# A helical minibinder against a stink bug MD-2-related protein

The target is an MD-2-related lipid-recognition domain-containing protein from Pentatominae, a subfamily of stink bugs; the sequence may cover just one domain.

Target sequence: MSHCKRLVTASFFPASVGSRSHRMGFAKAFLFLCLTVIVSSEPVQYKPCYYTGKSGKLCTVSDVKIEPCPEAAKNEPCKIKRGEYASIAFKYKIEYEPVEPLKTRAYWATVLADLPFVGMDTDLCKHTECPVVKNVDKQFNYTLDISKSFPAQKFDVKWKIWEEKAGPEKECCFMFKMKLV

The site combines strands and loops. One stretch runs from R105 to M120 and includes W108 and the nonpolar V111, L112, L115, P116 and V118. Another runs from S147 to F155. The binder has 63 residues and meets both with a pair of helices.

Starting binder: DEQFLKELMEIFRFLLRELQEVLKRMAEEDDEEEQEEDEKILKEILMFMGMLIKMYQEYKENQ

Predicted starting complex, target first:
């Protein structure tokens, strides 16, 4: 049903006298409805975990989206409620020839160490279409259960994809801020 | 479930080792800047250890 197109082309409606002049108010309401349906989530602010020399050899990450995150439209950290689910989606491209098994996980980036999120399914192929091959664009999706036990503060979070048997230099990693509430 | 508990225990043991190390370092330090930095590390260790304990308690309650 192309209802939006017909209302745009029919810009003259009756008003209060015989109800023939209400077309402008009707068209405005219809336009707002169409705009709200089209709006998708905005990408979040993120950066590679490593400076260009290493990150540029391993992967490219783009279009990082977190839901719910209305804060992304203002370039602010997502405010994620504890006790609820949050989803992440991103596009990525591995820039080396990967060797299975491939793993993925989120980490708390702390001054001490990268501490892994507990209870994740770390099989990359559960969250992206496999096989993953060098220089082929892929889509990743993951829904996290955000425990009420998580601390209510701002964190840096790293998301990693790596080969289970490789050394630490063969990981795809990006990071973003989130605020748990 | 078995994997969840293994992950909790591994991270908790790591934090226990780091706790022991930071407490040893703080006992030997004379420098106020080093003490302040190690206090931040200690606070962070204790916060994440507390999180893991609460996650274990939630897990047990949902069994």
């Amino acid at each position: 049903m192309s209802h939006c197109k017909r209302l745009v082309t029919a810009s003259f409606f009756p008003a209060s006298v015989g109800s023939r002049s209400h077309r402008m108010g009707f068209a405005k309401a219809f336009l707002f409805l169409c705009l709200t349906v089209i709006v998708s989530s905005e990408p979040v602010q993120y950066k590679p975990c490593y400076y260009t020399g290493k990150s540029g050899k391993l992967c490219t990450v783009s279009d990082v989206k977190i839901e719910p995150c209305p804060e992304a439209a203002k370039n602010e950290p997502c405010k994620i409620k504890r006790g609820e689910y949050a989803s992440i989606a991103f596009k990525y491209k591995i820039e080396y020839e990967p060797v299975e098994p491939l793993k993925t996980r989120a980490y708390w980036a702390t001054v001490l160490a990268d501490l892994p999120f507990v209870g994740m399914d770390t099989d990359l192929c559960k969250h992206t279409e496999c096989p993953v091959v060098k220089n082929v664009d892929k889509q990743f999706n993951y829904t996290l259960d955000i425990s009420k036990s998580f601390p209510a503060q701002k964190f840096d979070v790293k998301w990693k994809i790596w080969e289970e048997k490789a050394g630490p230099e063969k990981e795809c990693c990006f990071m973003f801020k989130m605020k748990l509430v | 479930d078995e994997q969840f508990l293994k992950e909790l225990m591994e991270i908790f043991r790591f934090l226990l080792r780091e706790l022991q190390e930071v407490l040893k370092r703080m006992a030997e330090e004379d420098d106020e800047e080093e003490q302040e930095e190690d206090e931040k590390i200690l606070k962070e260790i204790l916060m994440f250890m507390g999180m893991l304990i609460k996650m274990y308690q939630e897990y047990k309650e949902n069994q």

All structures and outcomes here are model predictions, untested at the bench. Each mutant is made from the working design, the best so far, and compared with it.

## The strand face and its flanking loops

Per the model, L15D/E44W/F48E moves binding sharply downward. The binder's F48, on helix 2, lies against target W108, T110, L115 and F155. Glutamate gives up W108 and F155 and hydrogen-bonds to T110 and the A113 backbone in a shifted pose. Binder D15 loses leucine's contact with L115, while W44 moves from T110 to V111. Putting charges on a greasy surface is the likely cost.

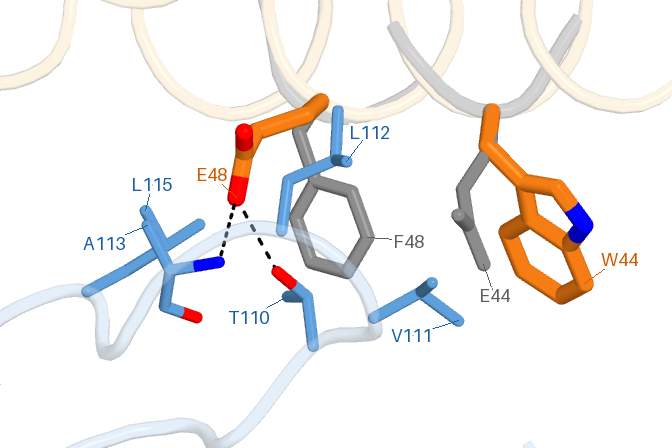
F48E and E44W near target T110, L112 and L115, with the old binder laid onto the new pose (old side chains gray, new orange, target blue). These views use one predicted model apiece and draw its polar contacts as dashes; the text goes by what most predictions agree on, which may be fewer bonds.

E7Y/I11V: predicted binding deteriorates greatly, and no reliable pose emerges. On helix 1, E7 forms a salt bridge with target R105 and a hydrogen bond to the G119 backbone, while I11 rests on P116. Tyrosine has no charge to offer arginine, and valine has less reach, so either could be responsible.

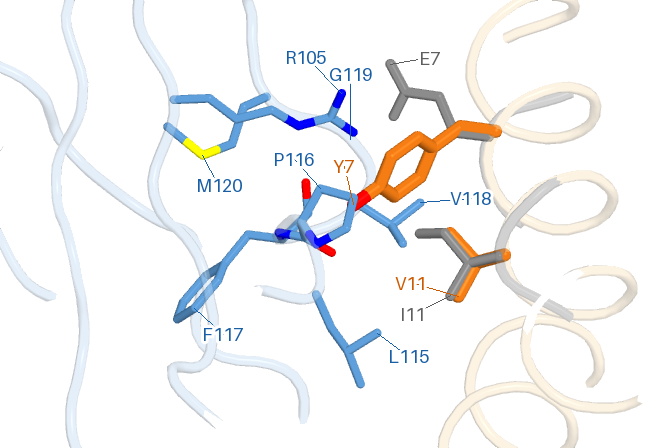
E7Y and I11V laid onto the earlier pose, near target R105, P116 and G119.

With E44Y/F48Y/E58Q, predicted affinity falls steeply, again without a trustworthy complex. The binder gains a hydroxyl at 48, in largely nonpolar surroundings, and a ring at 44, beside target T110. It also loses the charge on E58, which hydrogen-bonds to target S147 and S149. The effects cannot be separated.

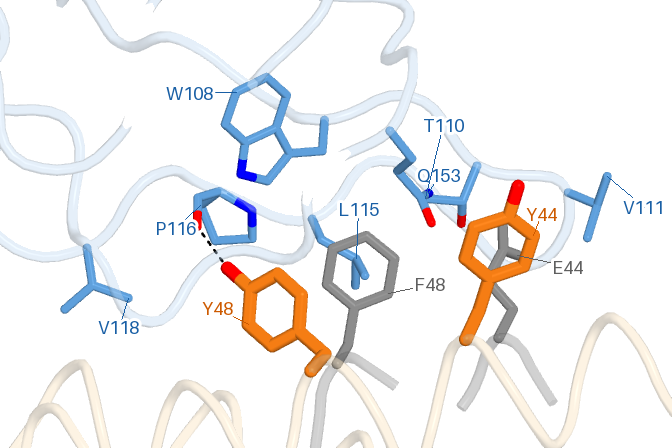
F48Y and E44Y with target W108, T110, V111 and L115.

Modelled binding moves downward after I11L/F48E/K54L. Binder E48 again leaves the target's aromatics, now hydrogen-bonding to T110 and the V111 and L112 backbone. The pose shifts and E7 loses R105. L11 touches target L115 instead of P116, and L54 keeps lysine's contact with S149. The new hydrogen bonds seem poor compensation for the ring.

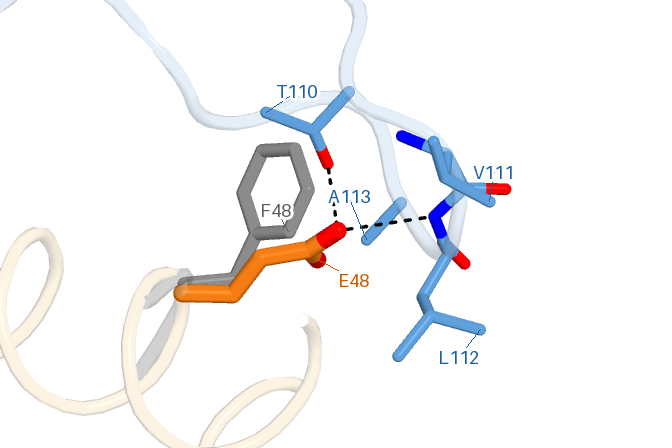
F48E beside target T110, V111 and L112, with the old binder laid onto the new pose.

E44Q/M51I/L52V: binding is predicted to deteriorate. Binder M51 touches target W108, F150 and P151; isoleucine keeps the last two but trades W108 for S149, and binder M55 loses F150. Q44 finds the V111 backbone, and V52 drops a marginal contact with V118. Methionine's long, unbranched chain may be what reaches the tryptophan.

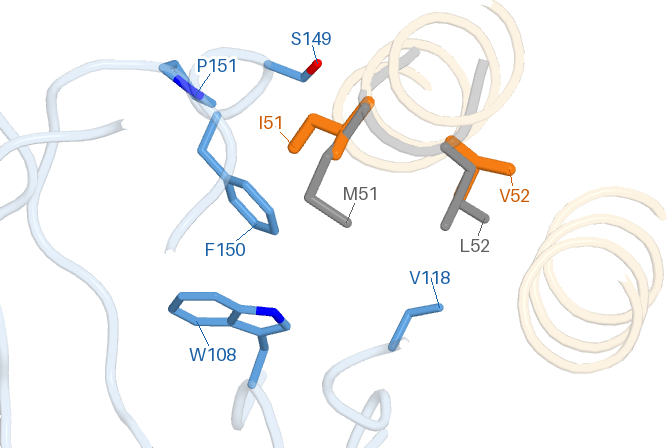
M51I and L52V with target W108, V118, F150 and P151.

## The rim of the site

With F14Y/E58D, predicted affinity stays about where it was, so the starting sequence remains the working design. Binder Y14 keeps target A113 and L115, though not L112. The shorter D58 no longer holds S147 or S149, which suggests those hydrogen bonds contribute little.

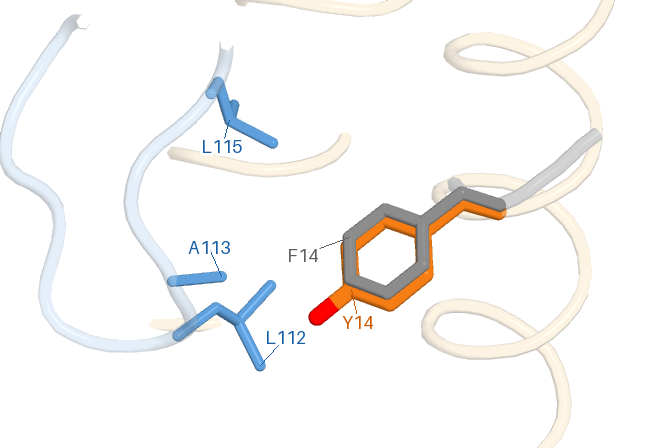
F14Y beside target L112, A113 and L115.

Per the model, F4Y/K40Y moves binding upward, and this mutant becomes the working design. Binder Y4 keeps phenylalanine's contact with target V118 and adds G119. K40 had no steady partner, whereas Y40 lies on V111. Binder K54 also gains a backbone hydrogen bond with S149, while E44 loosens from T110. Tyrosine plausibly suits these edges because its ring covers nonpolar surface while its hydroxyl can stay in water, though neither substitution is tested alone.

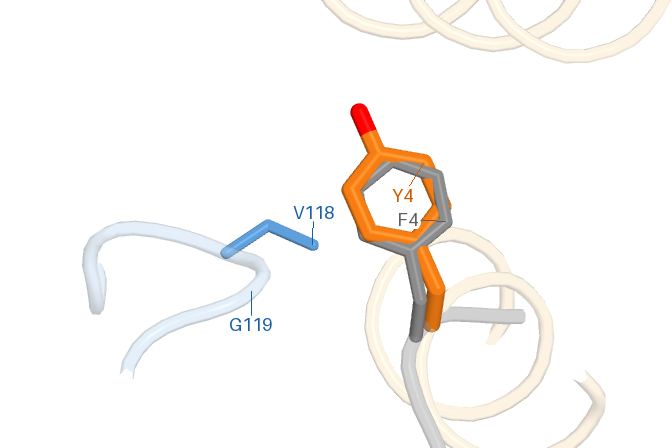
F4Y beside target V118 and G119.

L8V/F14L: computed binding deteriorates. Binder V8 still touches target V118, but L14 only grazes L115, where phenylalanine covered both it and A113. Since tyrosine was tolerated, position 14 appears to need a ring's breadth.

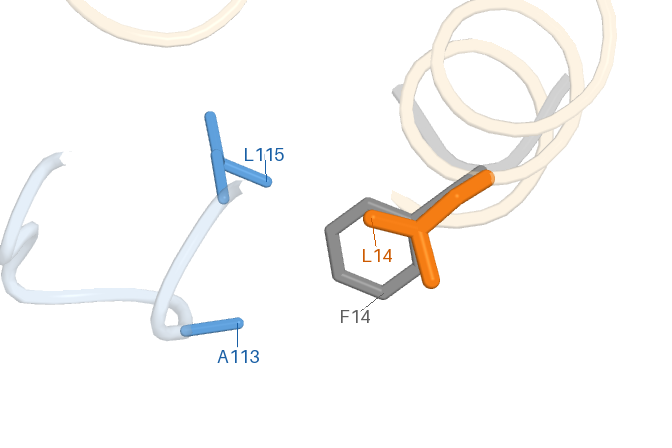
F14L beside target A113 and L115.

## The nonpolar patches and their polar neighbours

With Y4L/L15M/M51F, predicted affinity falls a long way, and the binder cannot be placed with confidence. All the new side chains are hydrophobic, so shape is the suspect. Leucine removes the ring over target V118 and G119, methionine alters the contact with L115, and a rigid phenylalanine may not fit among W108, F150 and P151.

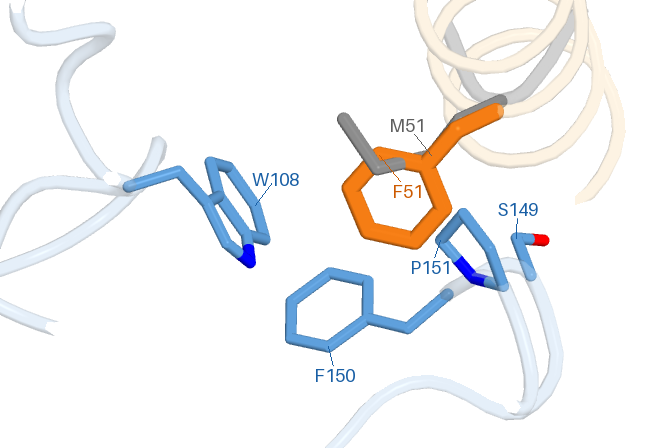
M51F laid onto the earlier pose, with target W108, F150 and P151.

Modelled binding moves far downward after I11V/I45M/M55T, leaving no dependable pose. In the working design, I11 touches target P116, I45 touches L112, and M55 spans V118 and F150. Short, polar threonine is unlikely to bridge that pair. Valine at 11 has also appeared in an earlier heavy loss, though never alone.

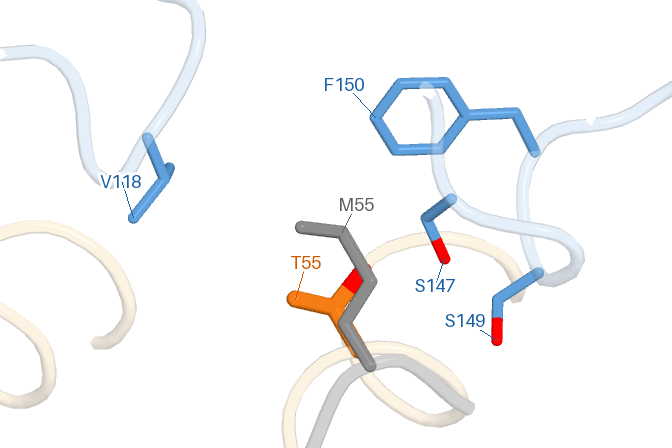
M55T with target V118, S149 and F150.

E18F/F48L: predicted binding deteriorates severely, with no convincing complex. Binder E18 lay against target L112, where a ring might seem welcome. Leucine at 48 stays nonpolar but is smaller than phenylalanine, and may be unable to cover the surface from W108 to F155.

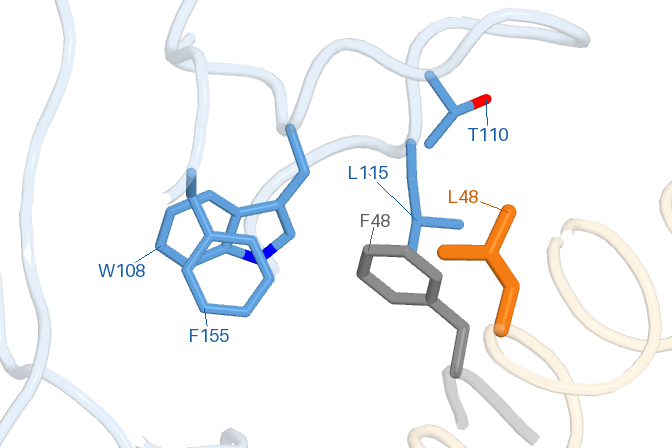
F48L with target W108, T110, L115 and F155.

With Y4F/F14I/F48R, predicted affinity drops sharply and the pose is unresolved. Position 4 merely returns to its starting residue, so suspicion falls on the others. Isoleucine removes the binder's ring over target A113 and L115, and arginine brings a charge into the nonpolar patch around W108.

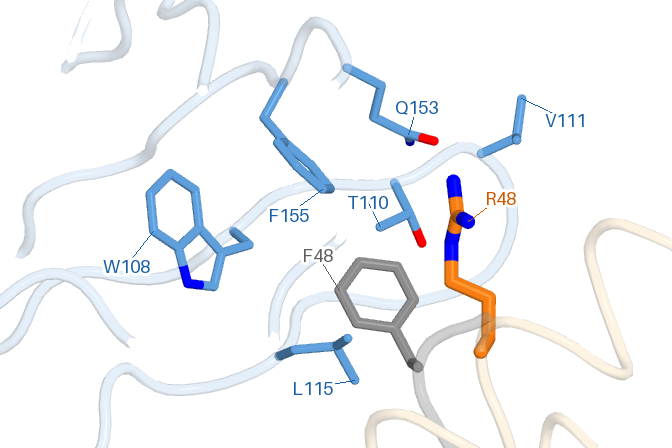
F48R among target W108, T110, L115 and F155.

Per the model, E7D/M47F moves binding far downward. Binder D7 retains the R105 salt bridge and the G119 hydrogen bond, and adds V118. M47 touched target P151, Q153 and F155, but phenylalanine keeps only P151, and neighbouring F48 loses F155 too. That points toward position 47, although the contacts hardly explain so large a drop.

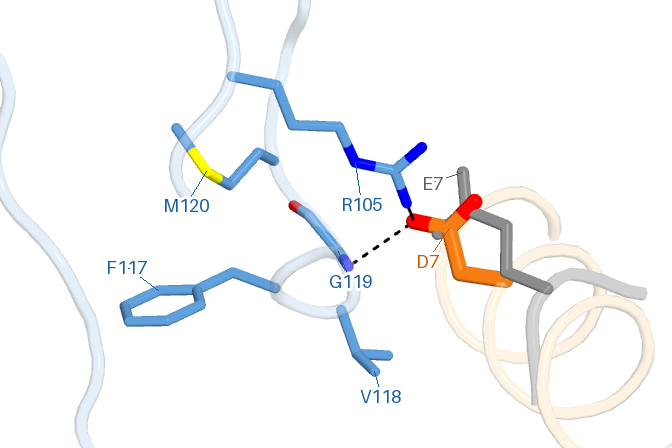
E7D with target R105, V118 and G119.

Y4L/F48H/K54G: computed binding deteriorates greatly, and no credible pose remains. Histidine is aromatic but smaller and more polar than F48, probably a poor match for target W108 and L115. The binder also loses its ring over V118, while glycine removes the side chain touching S149 and may destabilize helix 2.

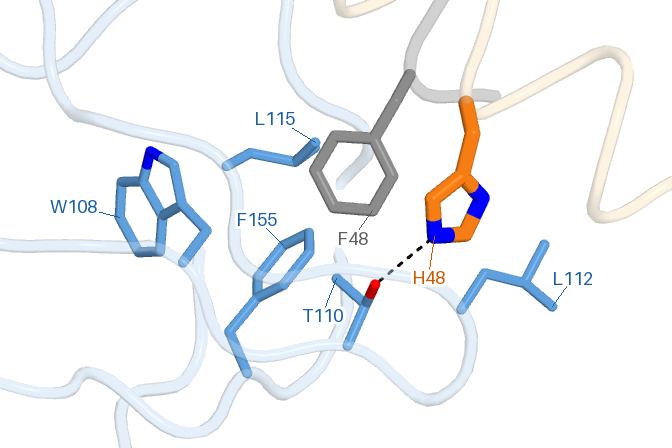
F48H with target W108, T110, L115 and F155.

With I41V/F48E/M51E, predicted affinity plunges, with no reliable placement. Binder I41 only brushes target V111 and L112, so valine probably matters least. The glutamates replace both side chains that lie on W108, and burying adjacent negative charges there should be expensive.

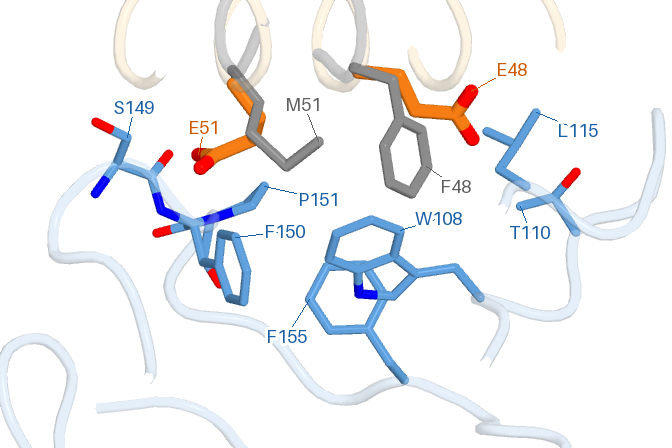
F48E and M51E laid onto the earlier pose, with target W108, F150 and F155.

## The loops at either end of helix 2

Modelled binding moves downward after E44Q/K54I. Binder Q44 swaps faint contacts with target T110 and V111 for an equally faint one with Q153. I54 still touches S149, but the backbone hydrogen bond goes, as do the bonds from E58. Binder M51 also slips from W108 toward S149; as with M51I, leaving the tryptophan accompanies a loss.

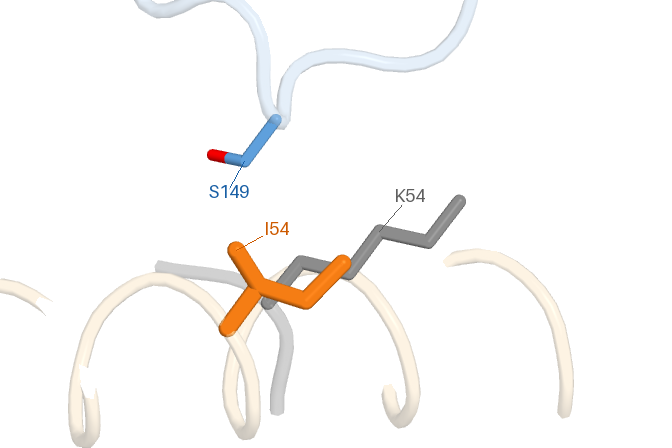
K54I beside target S149.

I11L/I41K/E44T: predicted binding improves, and all three substitutions are kept. Binder L11 holds P116 and adds L115. K41 packs against V111 and L112, which isoleucine only brushed, presumably using the aliphatic part of its chain. Compact T44 settles on T110 and L112. Binder E7 gains V118, while E18 lets go of L112 and K54 of S149. The credit cannot be divided, but the earlier loss with I11L now looks more attributable to its companions, particularly F48E.

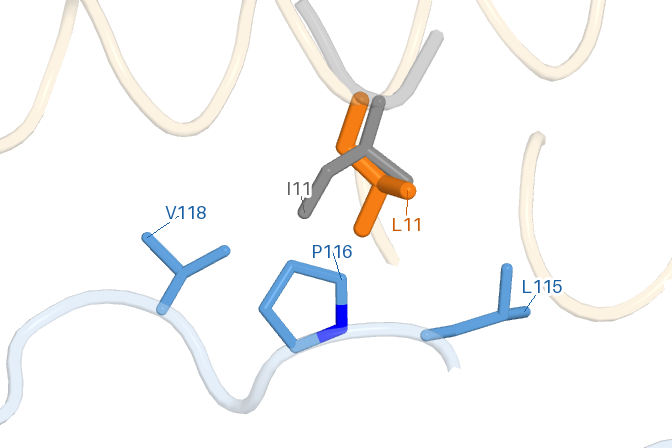
I11L with target L115, P116 and V118.

## The whole interface

That last mutant is the best design overall. It carries F4Y/I11L/K40Y/I41K/E44T, has a confidently modelled interface, and is predicted to bind better than the start.

Final binder: DEQYLKELMELFRFLLRELQEVLKRMAEEDDEEEQEEDEYKLKTILMFMGMLIKMYQEYKENQ

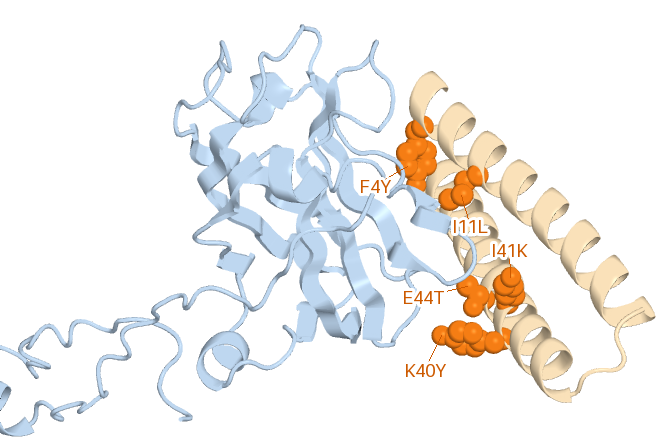
The final complex, target pale blue and binder pale orange, with side chains that differ from the start as orange spheres.

The predictions favor a nonpolar centre on helix 2: F48 against target W108, T110, L115 and F155, with flexible methionines at 47, 51 and 55 along the target's F150 to F155 stretch. Every mutant replacing F48 fares worse, whether with a charged, aliphatic or other aromatic residue, although each carries further substitutions.

On helix 1, they favor an acid at 7 for target R105, leucine at 11 over L115 and P116, and an aromatic ring at 14 over A113 and L115. At the edges, the preferred combination is tyrosine at 4 on V118 and G119, with Y40, K41 and T44 around the target's T110 to L112. The hydrogen bonds from binder E58 look dispensable.

The models argue against charge at 48 or 51, against rigid or branched replacements for the methionines, and against smaller side chains at 11 and 14. This target appears to reward closely fitted nonpolar coverage more than added hydrogen bonds.